The target was the EfeO-type cupredoxin-like domain-containing protein from Tumebacillus.

Target sequence: MNYRRCRNWLLGATVVLFAAALTAPDYVRAETQTYTHTAHIAEKKAEPKQEFWIVTNEIKSAAKDGVPEMEVYRWDPGFLVVQRGKPVALHFYGVKGKSHPFEIQGLGIKGDVQKGKVTTVTFTPDQAGTFPVVCLTHPTINQNGPMIGYLRVED

Starting nanobody, numbered sequentially along its chain: QVQLVETGGGLVQAGGSLRLSCAASGNTFSKHPNGWYRQAPGKQRELVAAIFPGERTAYADSVQGRFTISRDNAKNAVYLQMNSLTPEDTAVYFCNALVRPKYNPSLIEDYWGQGTQVTVSS

Here is the predicted structure of the unmutated complex.
């Protein structure tokens, strides 16, 4: 009933706990997490050939003539074209706004762009069409939107 | 591997101008996003300006219209022209490059210079 692990368990337990904690937080799941500065080991696919940099930007208009100041966030560029069946990497760079949780509707792709950070989503689209890229926190003019872009997937 | 060296910081009177330079070795700026960040005492590091492949630029609200980021691909250098400086611009300024490492080209890693101090006196 006795085993030798008890003699060294203080050192081993500490190492296991730290290693598990470091491994778990750093192992980010594919399309939904920011992994700037981080290797995503389980998602080691072939190098993407269709790459795009998308910044968070805004359009402002000053208050005048009884119209309040308006601030509307946008994706820049707001329209992208990719080929079906080829790997795509979209690199979102947060410049304007604190955060932008987003979806690419119809492709099941989600992410969140934080100010001053990069969020990368990678995928290989298998259906042609035009898919909205929507910020979930800026859907209407009264919420500094609509913040919508478009991904066109062509044959 | 990328090494970044900032120059051009210093002490300047409010309303004055400075030009920061960032030279890179071991990589080509024209193929990667580059940025300037700053950190004032007791504050978090913040993005100031970025330049992207294809020469698109982006600026923080606090510097829009006063600062200009530019790139010289022949010299592998990135610049930040800072005009109409105020004491609130006092910070350590860091050059940043976002680079795809050879060991895993699906990743983006950032590289930082050591920073250059900018002090704006009133």
């Amino acid at each position: 009933m006795n085993y030798r692990r008890c003699r060294n368990w203080l050192l081993g337990a500490t190492v296991v706990l730290f290693a598990a904690a470091l491994t778990a937080p750093d192992y980010v799941r594919a399309e939904t997490q920011t992994y700037t500065h981080t290797a995503h080991i389980a998602e080691k696919k072939a190098e993407p050939k269709q790459e795009f940099w998308i910044v968070t930007n805004e359009i402002k208009s000053a208050a005048k003539d009884g119209v309040p100041e308006m601030e509307v966030y946008r994706w820049d560029p707001g329209f992208l074209v990719v080929q079906r069946g080829k790997p795509v990497a979209l690199h979102f760079y947060g410049v304007k706004g604190k955060s932008h949780p987003f979806e690419i509707q119809g492709l099941g792709i989600k992410g969140d762009v934080q100010k001053g950070k990069v969020t990368t989503v990678t995928f290989t689209p298998d259906q042609a069409g035009t898919f909205p890229v929507v910020c979930l926190t800026h859907p209407t003019i009264n919420q500094n939107g609509p913040m919508i872009g478009y991904l066109r997937v062509e044959d | 591997q990328v090494q970044l060296v900032e120059t051009g910081g210093g002490l300047v009177q409010a309303g004055g101008s400075l030009r920061l330079s960032c030279a890179a070795s071991g990589n080509t700026f024209s193929k990667h996003p580059n940025g300037w960040y700053r950190q004032a005492p007791g504050k978090q590091r913040e993005l100031v300006a970025a330049i992207f492949p294809g020469e698109r630029t982006a600026y923080a609200d606090s510097v829009q219209g006063r600062f200009t980021i530019s790139r010289d691909n022949a010299k592998n250098a990135v610049y930040l022209q800072m005009n109409s400086l105020t004491p609130e611009d006092t910070a350590v300024y860091f050059c940043n490059a976002l680079v795809r490492p050879k060991y895993n080209p699906s990743l983006i890693e950032d590289y930082w210079g050591q920073g250059t101090q900018v002090t704006v006196s009133s």

All structures and binding outcomes described here were computed, not measured.

In the variant with binder mutations Phe52 to Tyr, Arg56 to Asn and Ser106 to Leu, the predicted hold on the target was weaker. In CDR2, Phe52 had rested against target Trp53, Val55 and Tyr93, and Arg56 had hydrogen-bonded to the target backbone at Trp53 and Asp76. Ser106, in CDR3, had lacked a lasting contact. The variant could not be placed reliably, and the starting design was kept.

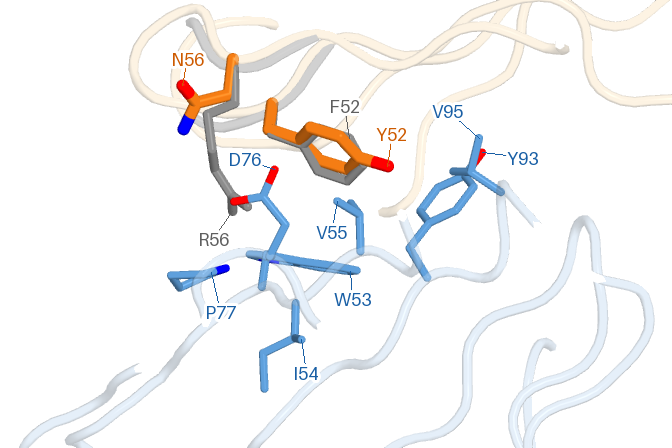
Phe52 to Tyr and Arg56 to Asn are overlaid on the earlier pose near target Trp53, Asp76 and Tyr93, with old side chains gray, new ones orange and target residues blue. Dashes in these pictures mark polar contacts in a single prediction; some don't hold up in repeat predictions, and the text doesn't count them.

Compared with the starting design, the binder carrying Phe52 to Leu and Ala58 to Leu showed a predicted loss of affinity. These CDR2 mutations removed the ring beside target Trp53 and Tyr93 and enlarged the side chain touching target Val95. No dependable binding mode emerged to separate their effects.

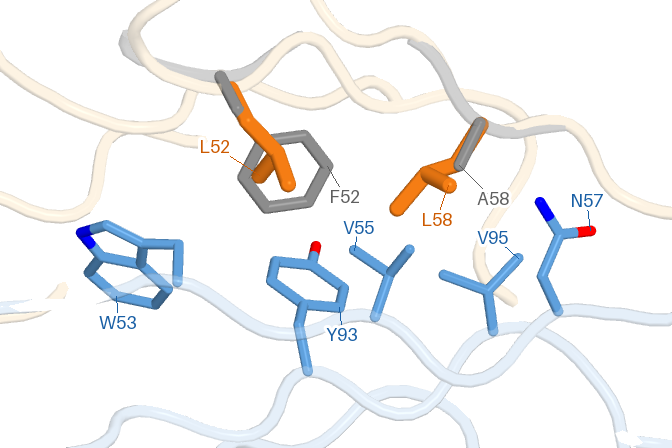
Phe52 to Leu and Ala58 to Leu are overlaid near target Trp53, Tyr93 and Val95.

With Pro33 to Arg and Tyr59 to Glu, the binder was predicted to underperform the starting design. Pro33, in CDR1, had lain against target Trp53, while the backbone of CDR2 Tyr59 had hydrogen-bonded to target Lys96. The new geometry was uncertain, but a long, charged arginine may have fitted poorly beside the indole ring.

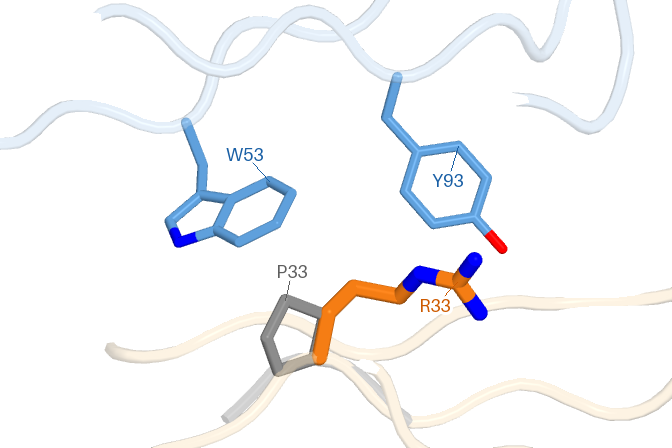
Pro33 to Arg is overlaid near target Trp53 and Tyr93.

Pro33 to Tyr with Asp110 to Tyr was expected to weaken binding. Asp110, in CDR3, had no regular partner, so crowding of target Trp53 by the new ring at binder position 33 seemed the simpler explanation, although no reliable structure supported it.

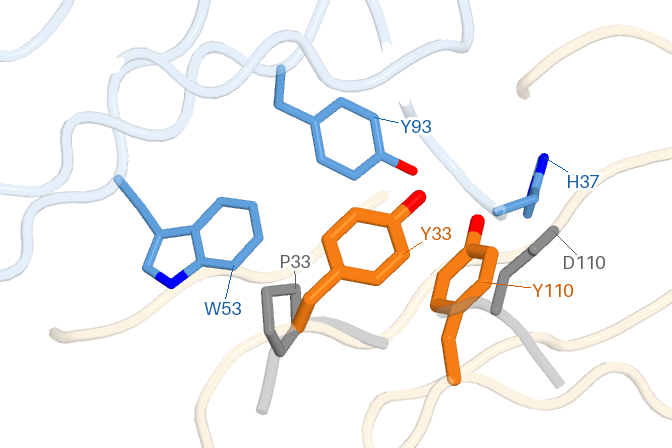
Asp110 to Tyr and Pro33 to Tyr are overlaid with target His37, Trp53 and Tyr93.

According to the model, Pro33 to Leu, Phe52 to Tyr and Tyr103 to Phe together probably lowered affinity. Tyr103, in CDR3, had made no persistent contact, whereas the other two residues had both met target Trp53. Enlarging both may have spoiled that fit, though the variant's placement was doubtful.

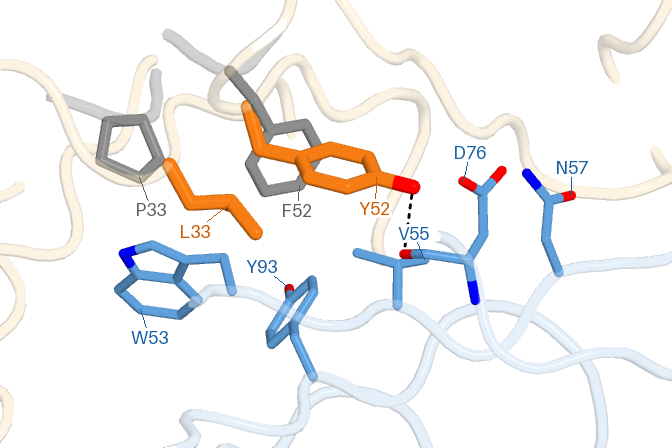
Phe52 to Tyr and Pro33 to Leu appear with target Trp53, Val55 and Tyr93.

In the Tyr103 to Gln and Leu107 to Ile variant, the binder's modelled hold was essentially unchanged. Neither CDR3 position had engaged the target consistently, and in a shifted pose Gln103 only grazed target Lys44 and Ile107 target Thr34. Such marginal contacts apparently added little, and the starting design stayed.

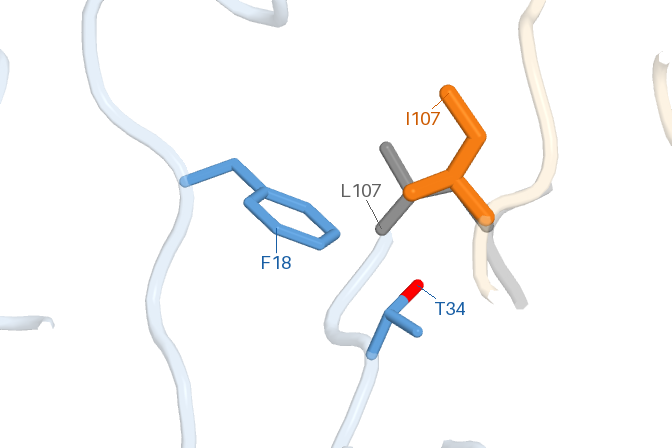
Leu107 to Ile is shown in the new pose with target Phe18 and Thr34.

Relative to the starting design, the binder carrying Tyr59 to Arg, Arg100 to Gln and Ile108 to Arg lost predicted affinity. In CDR3, Arg100 had formed a salt bridge with target Glu51 and a hydrogen bond with target His91, and Ile108 had packed against target Trp53 and His91. No trustworthy pose resulted, but glutamine cannot form that ion pair, and arginine at 108 put charge where a nonpolar contact had been.

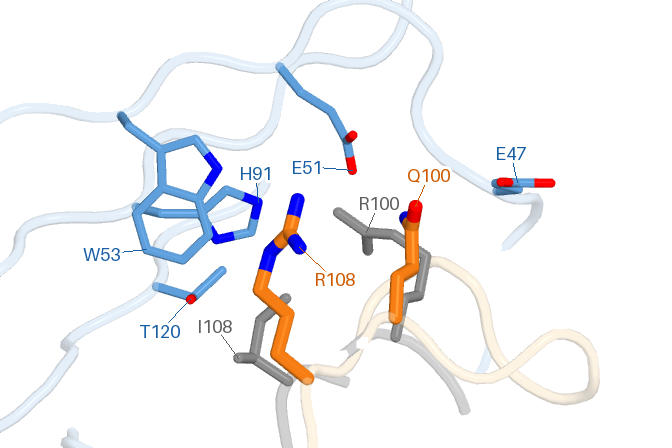
Ile108 to Arg and Arg100 to Gln are overlaid near target Glu51, Trp53 and His91.

When Pro33 to Asn, Leu98 to Tyr and Pro105 to Ala were assessed, the binder fell short of the starting design in the prediction. Pro33 had touched target Trp53; in CDR3, Leu98 had met target Trp53 and Tyr93, and Pro105 target Glu47. Polar groups may have suited the aromatic patch poorly, but the complex was too uncertain to tell.

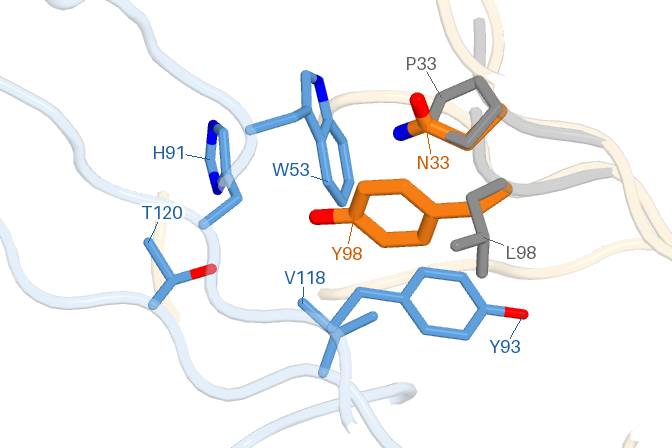
Leu98 to Tyr and Pro33 to Asn are overlaid near target Trp53, Tyr93 and Val118.

The expectation for Ala58 to Leu with Leu107 to Met was weaker binding. Again no convincing pose was found. Since binder position 107 had lacked a stable contact and had tolerated isoleucine, the likelier cause was a leucine too large for the space Ala58 occupied against target Val95.

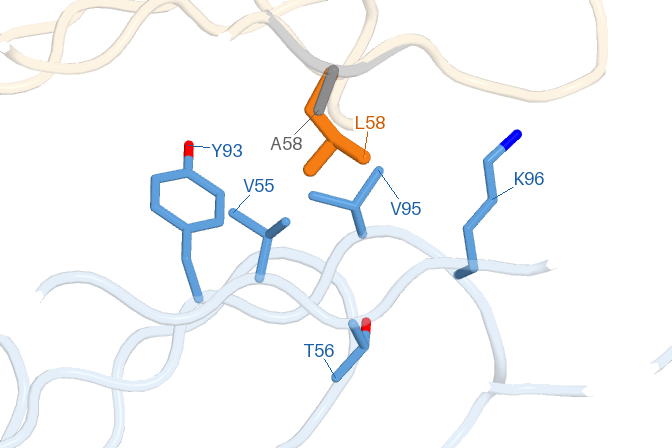
Ala58 to Leu is overlaid near target Val55, Tyr93 and Val95.

By the model's account, Leu98 to Phe, Tyr103 to Ile and Ile108 to Leu probably raised affinity, and this variant became the best design so far. Phe98 kept the contact with target Tyr93 and exchanged Trp53 for Val118, while Leu108 kept target Trp53 and exchanged His91 for Val118. Ile103 found no regular partner. As the pose shifted, binder framework residues Tyr37 and Leu47 reached target Gly116. Broader nonpolar packing plausibly explained the gain, although no single mutation could be credited.

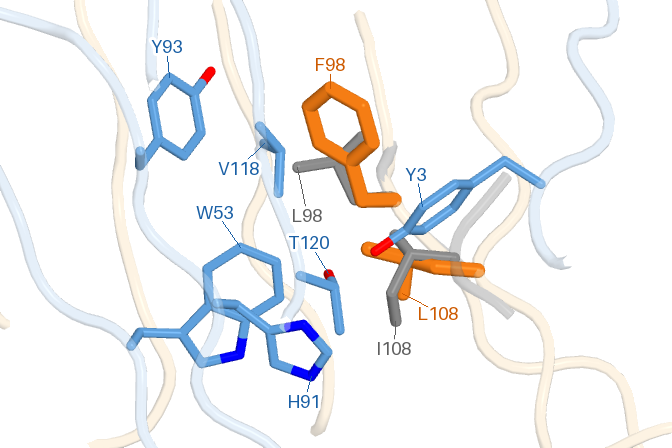
Ile108 to Leu and Leu98 to Phe are shown in the new pose with target Trp53, Tyr93 and Val118.

In the variant adding Leu107 to Pro and Asp110 to Glu, the predicted hold was far stronger, and both mutations were carried forward. Asp110 had brushed target Arg4 and Arg5, but neither new residue made a lasting contact. The binder resettled: Phe98 moved from target Tyr93 to Trp53, Leu108 gained target His91, and Leu47 lost target Gly116. Proline restricts the backbone and might have shaped CDR3 favorably, but the contacts did not explain so large a gain.

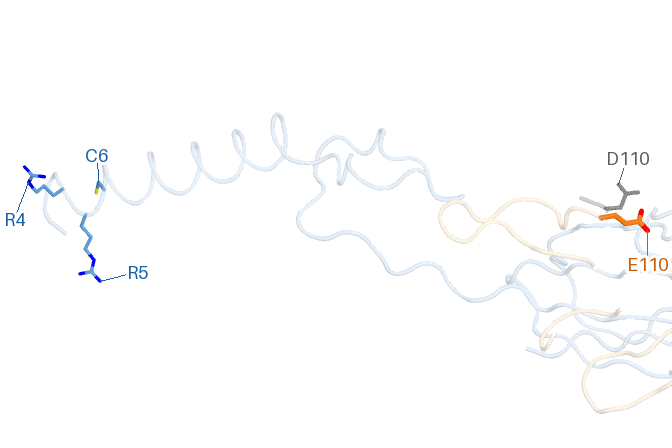
Asp110 to Glu appears with target Arg4, Arg5 and Cys6.

Compared with the best design so far, the binder carrying Pro33 to Ala and Phe52 to Leu gained predicted affinity, and both mutations were retained. Ala33 preserved the proline's contacts with target Trp53 and Tyr93. Leu52 kept target Trp53, Val55 and Tyr93 and added Ile54. In the adjusted pose, binder Leu47 regained target Gly116, and binder Arg56 traded its hydrogen bonds to the target backbone for packing against Asp76 and Pro77. The smaller pair may have settled more closely onto the target strand. The result also suggested that Ala58 to Leu had been the liability when it accompanied Leu52 earlier.

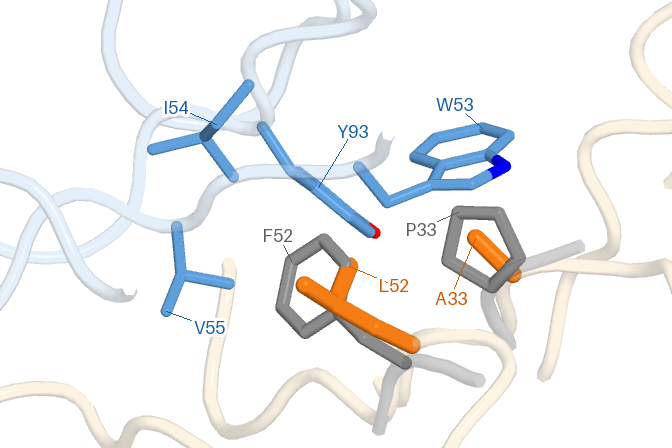
Phe52 to Leu and Pro33 to Ala are shown in the new pose with target Trp53, Ile54, Val55 and Tyr93.

With Pro53 to Met, Thr57 to Tyr and Pro105 to Ser, the binder was computed to perform far below the best design so far. In CDR2, Pro53 had leaned on target Trp53 and the Thr57 backbone had hydrogen-bonded to target Asn57; Pro105 had only skimmed target Lys45. None of the replacements held a contact. The pose moved, and binder Ala58 and Arg100 lost packing against target Val55 and Glu51, respectively, suggesting a disturbance beyond the mutated sites.

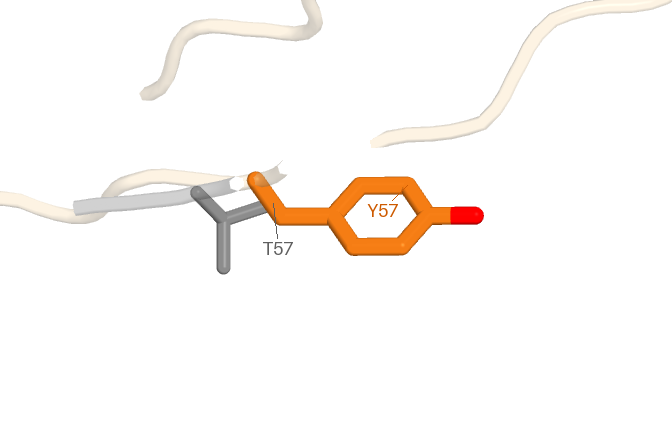
Thr57 to Tyr is shown with no target residue close enough to be drawn.

Ala50 to Pro, Arg56 to Trp and Glu110 to Tyr were together expected to weaken binding greatly. Pro50, in CDR2, still met target Tyr93, and Tyr110 lightly touched target Val118. Trp56 lay against target Trp9 and Val55, giving up the arginine's salt bridge to target Asp76. In the altered pose binder Asp61 gained a salt bridge to target Lys60, but Ala33 lost target Tyr93, and Leu52 lost target Ile54 and Val55. These losses probably outweighed the new contacts.

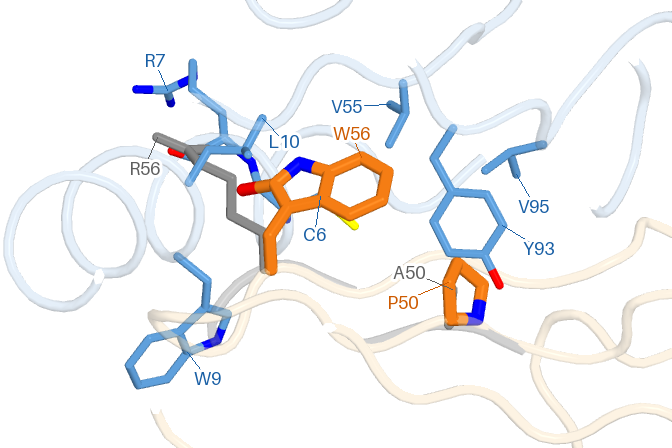
Arg56 to Trp and Ala50 to Pro are shown in the new pose with target Trp9, Val55 and Tyr93.

In the model, Ala33 to Met with Gly35 to Tyr probably lowered affinity sharply. Ala33 had fitted against target Trp53 and Tyr93, and Gly35 had just reached the latter. The variant had no well-defined binding mode, consistent with too little room for bulky CDR1 side chains over these rings.

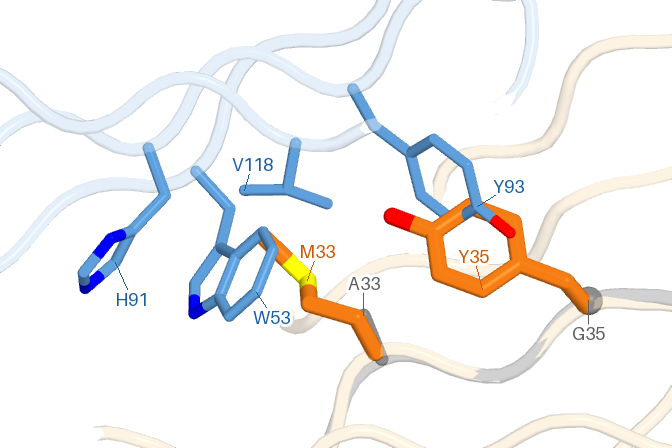
Ala33 to Met and Gly35 to Tyr are overlaid near target Trp53, His91 and Tyr93.

In the Pro53 to Ile, Thr57 to Ile and Leu108 to Ile variant, the computed hold was far weaker. The pose shifted, and although Ile53 still met target Trp53, Ile57 lost the backbone hydrogen bond to target Asn57. Ile108 kept target Trp53 and His91 but no longer reached Val118. Isoleucine branches next to the backbone, which may have hindered the fit at any of these sites.

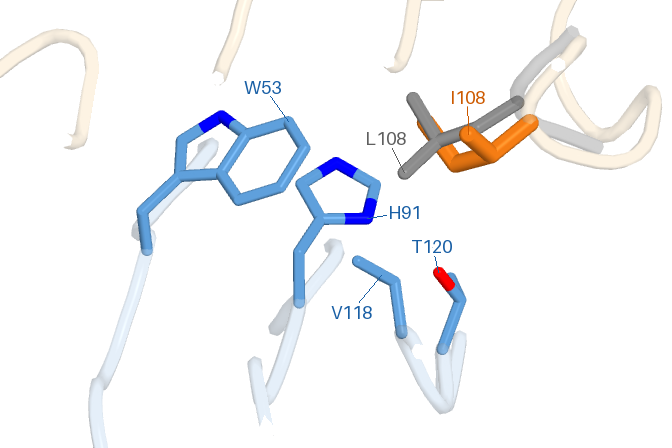
Leu108 to Ile is shown in the new pose with target Trp53, His91 and Val118.

The best design overall, predicted to bind far better than the start and with a confidently modelled interface, combined Pro33 to Ala, Phe52 to Leu, Leu98 to Phe, Tyr103 to Ile, Leu107 to Pro, Ile108 to Leu and Asp110 to Glu.

Final sequence: QVQLVETGGGLVQAGGSLRLSCAASGNTFSKHANGWYRQAPGKQRELVAAILPGERTAYADSVQGRFTISRDNAKNAVYLQMNSLTPEDTAVYFCNAFVRPKINPSPLEEYWGQGTQVTVSS

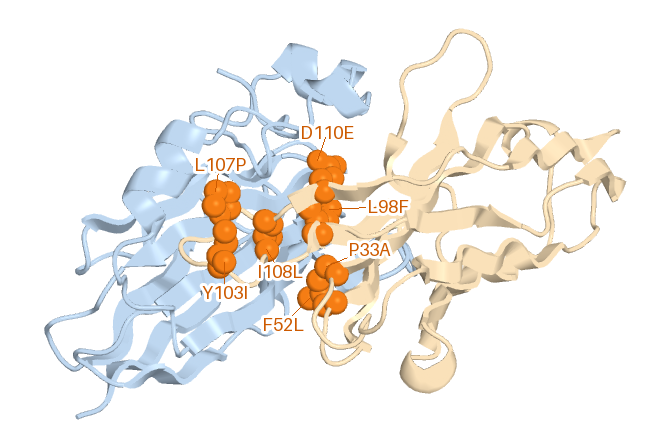
The whole final complex is shown with the target pale blue, the binder pale orange and side chains that differ from the start as orange spheres.

The predictions favored a close nonpolar fit over target Trp53 and Tyr93, extending to Val55, Val95 and Val118. On the binder, this meant small residues at 33, 35, 50 and 58, leucine at 47, 52 and 108, proline at 53 and phenylalanine at 98. Around that core, binder Arg56, Arg100 and Asp61 paired with target Asp76, Glu51 and Lys96, respectively, while binder Tyr37 and the backbones of Thr57 and Tyr59 supplied hydrogen bonds. Binder Pro107 and Glu110 were favored as a pair despite lacking steady contacts. Although mutations were always tested in groups, the predictions argued against adding bulk at the small positions, placing polar or charged groups on the aromatic patch, and replacing Pro53, Thr57 or either salt-bridging arginine.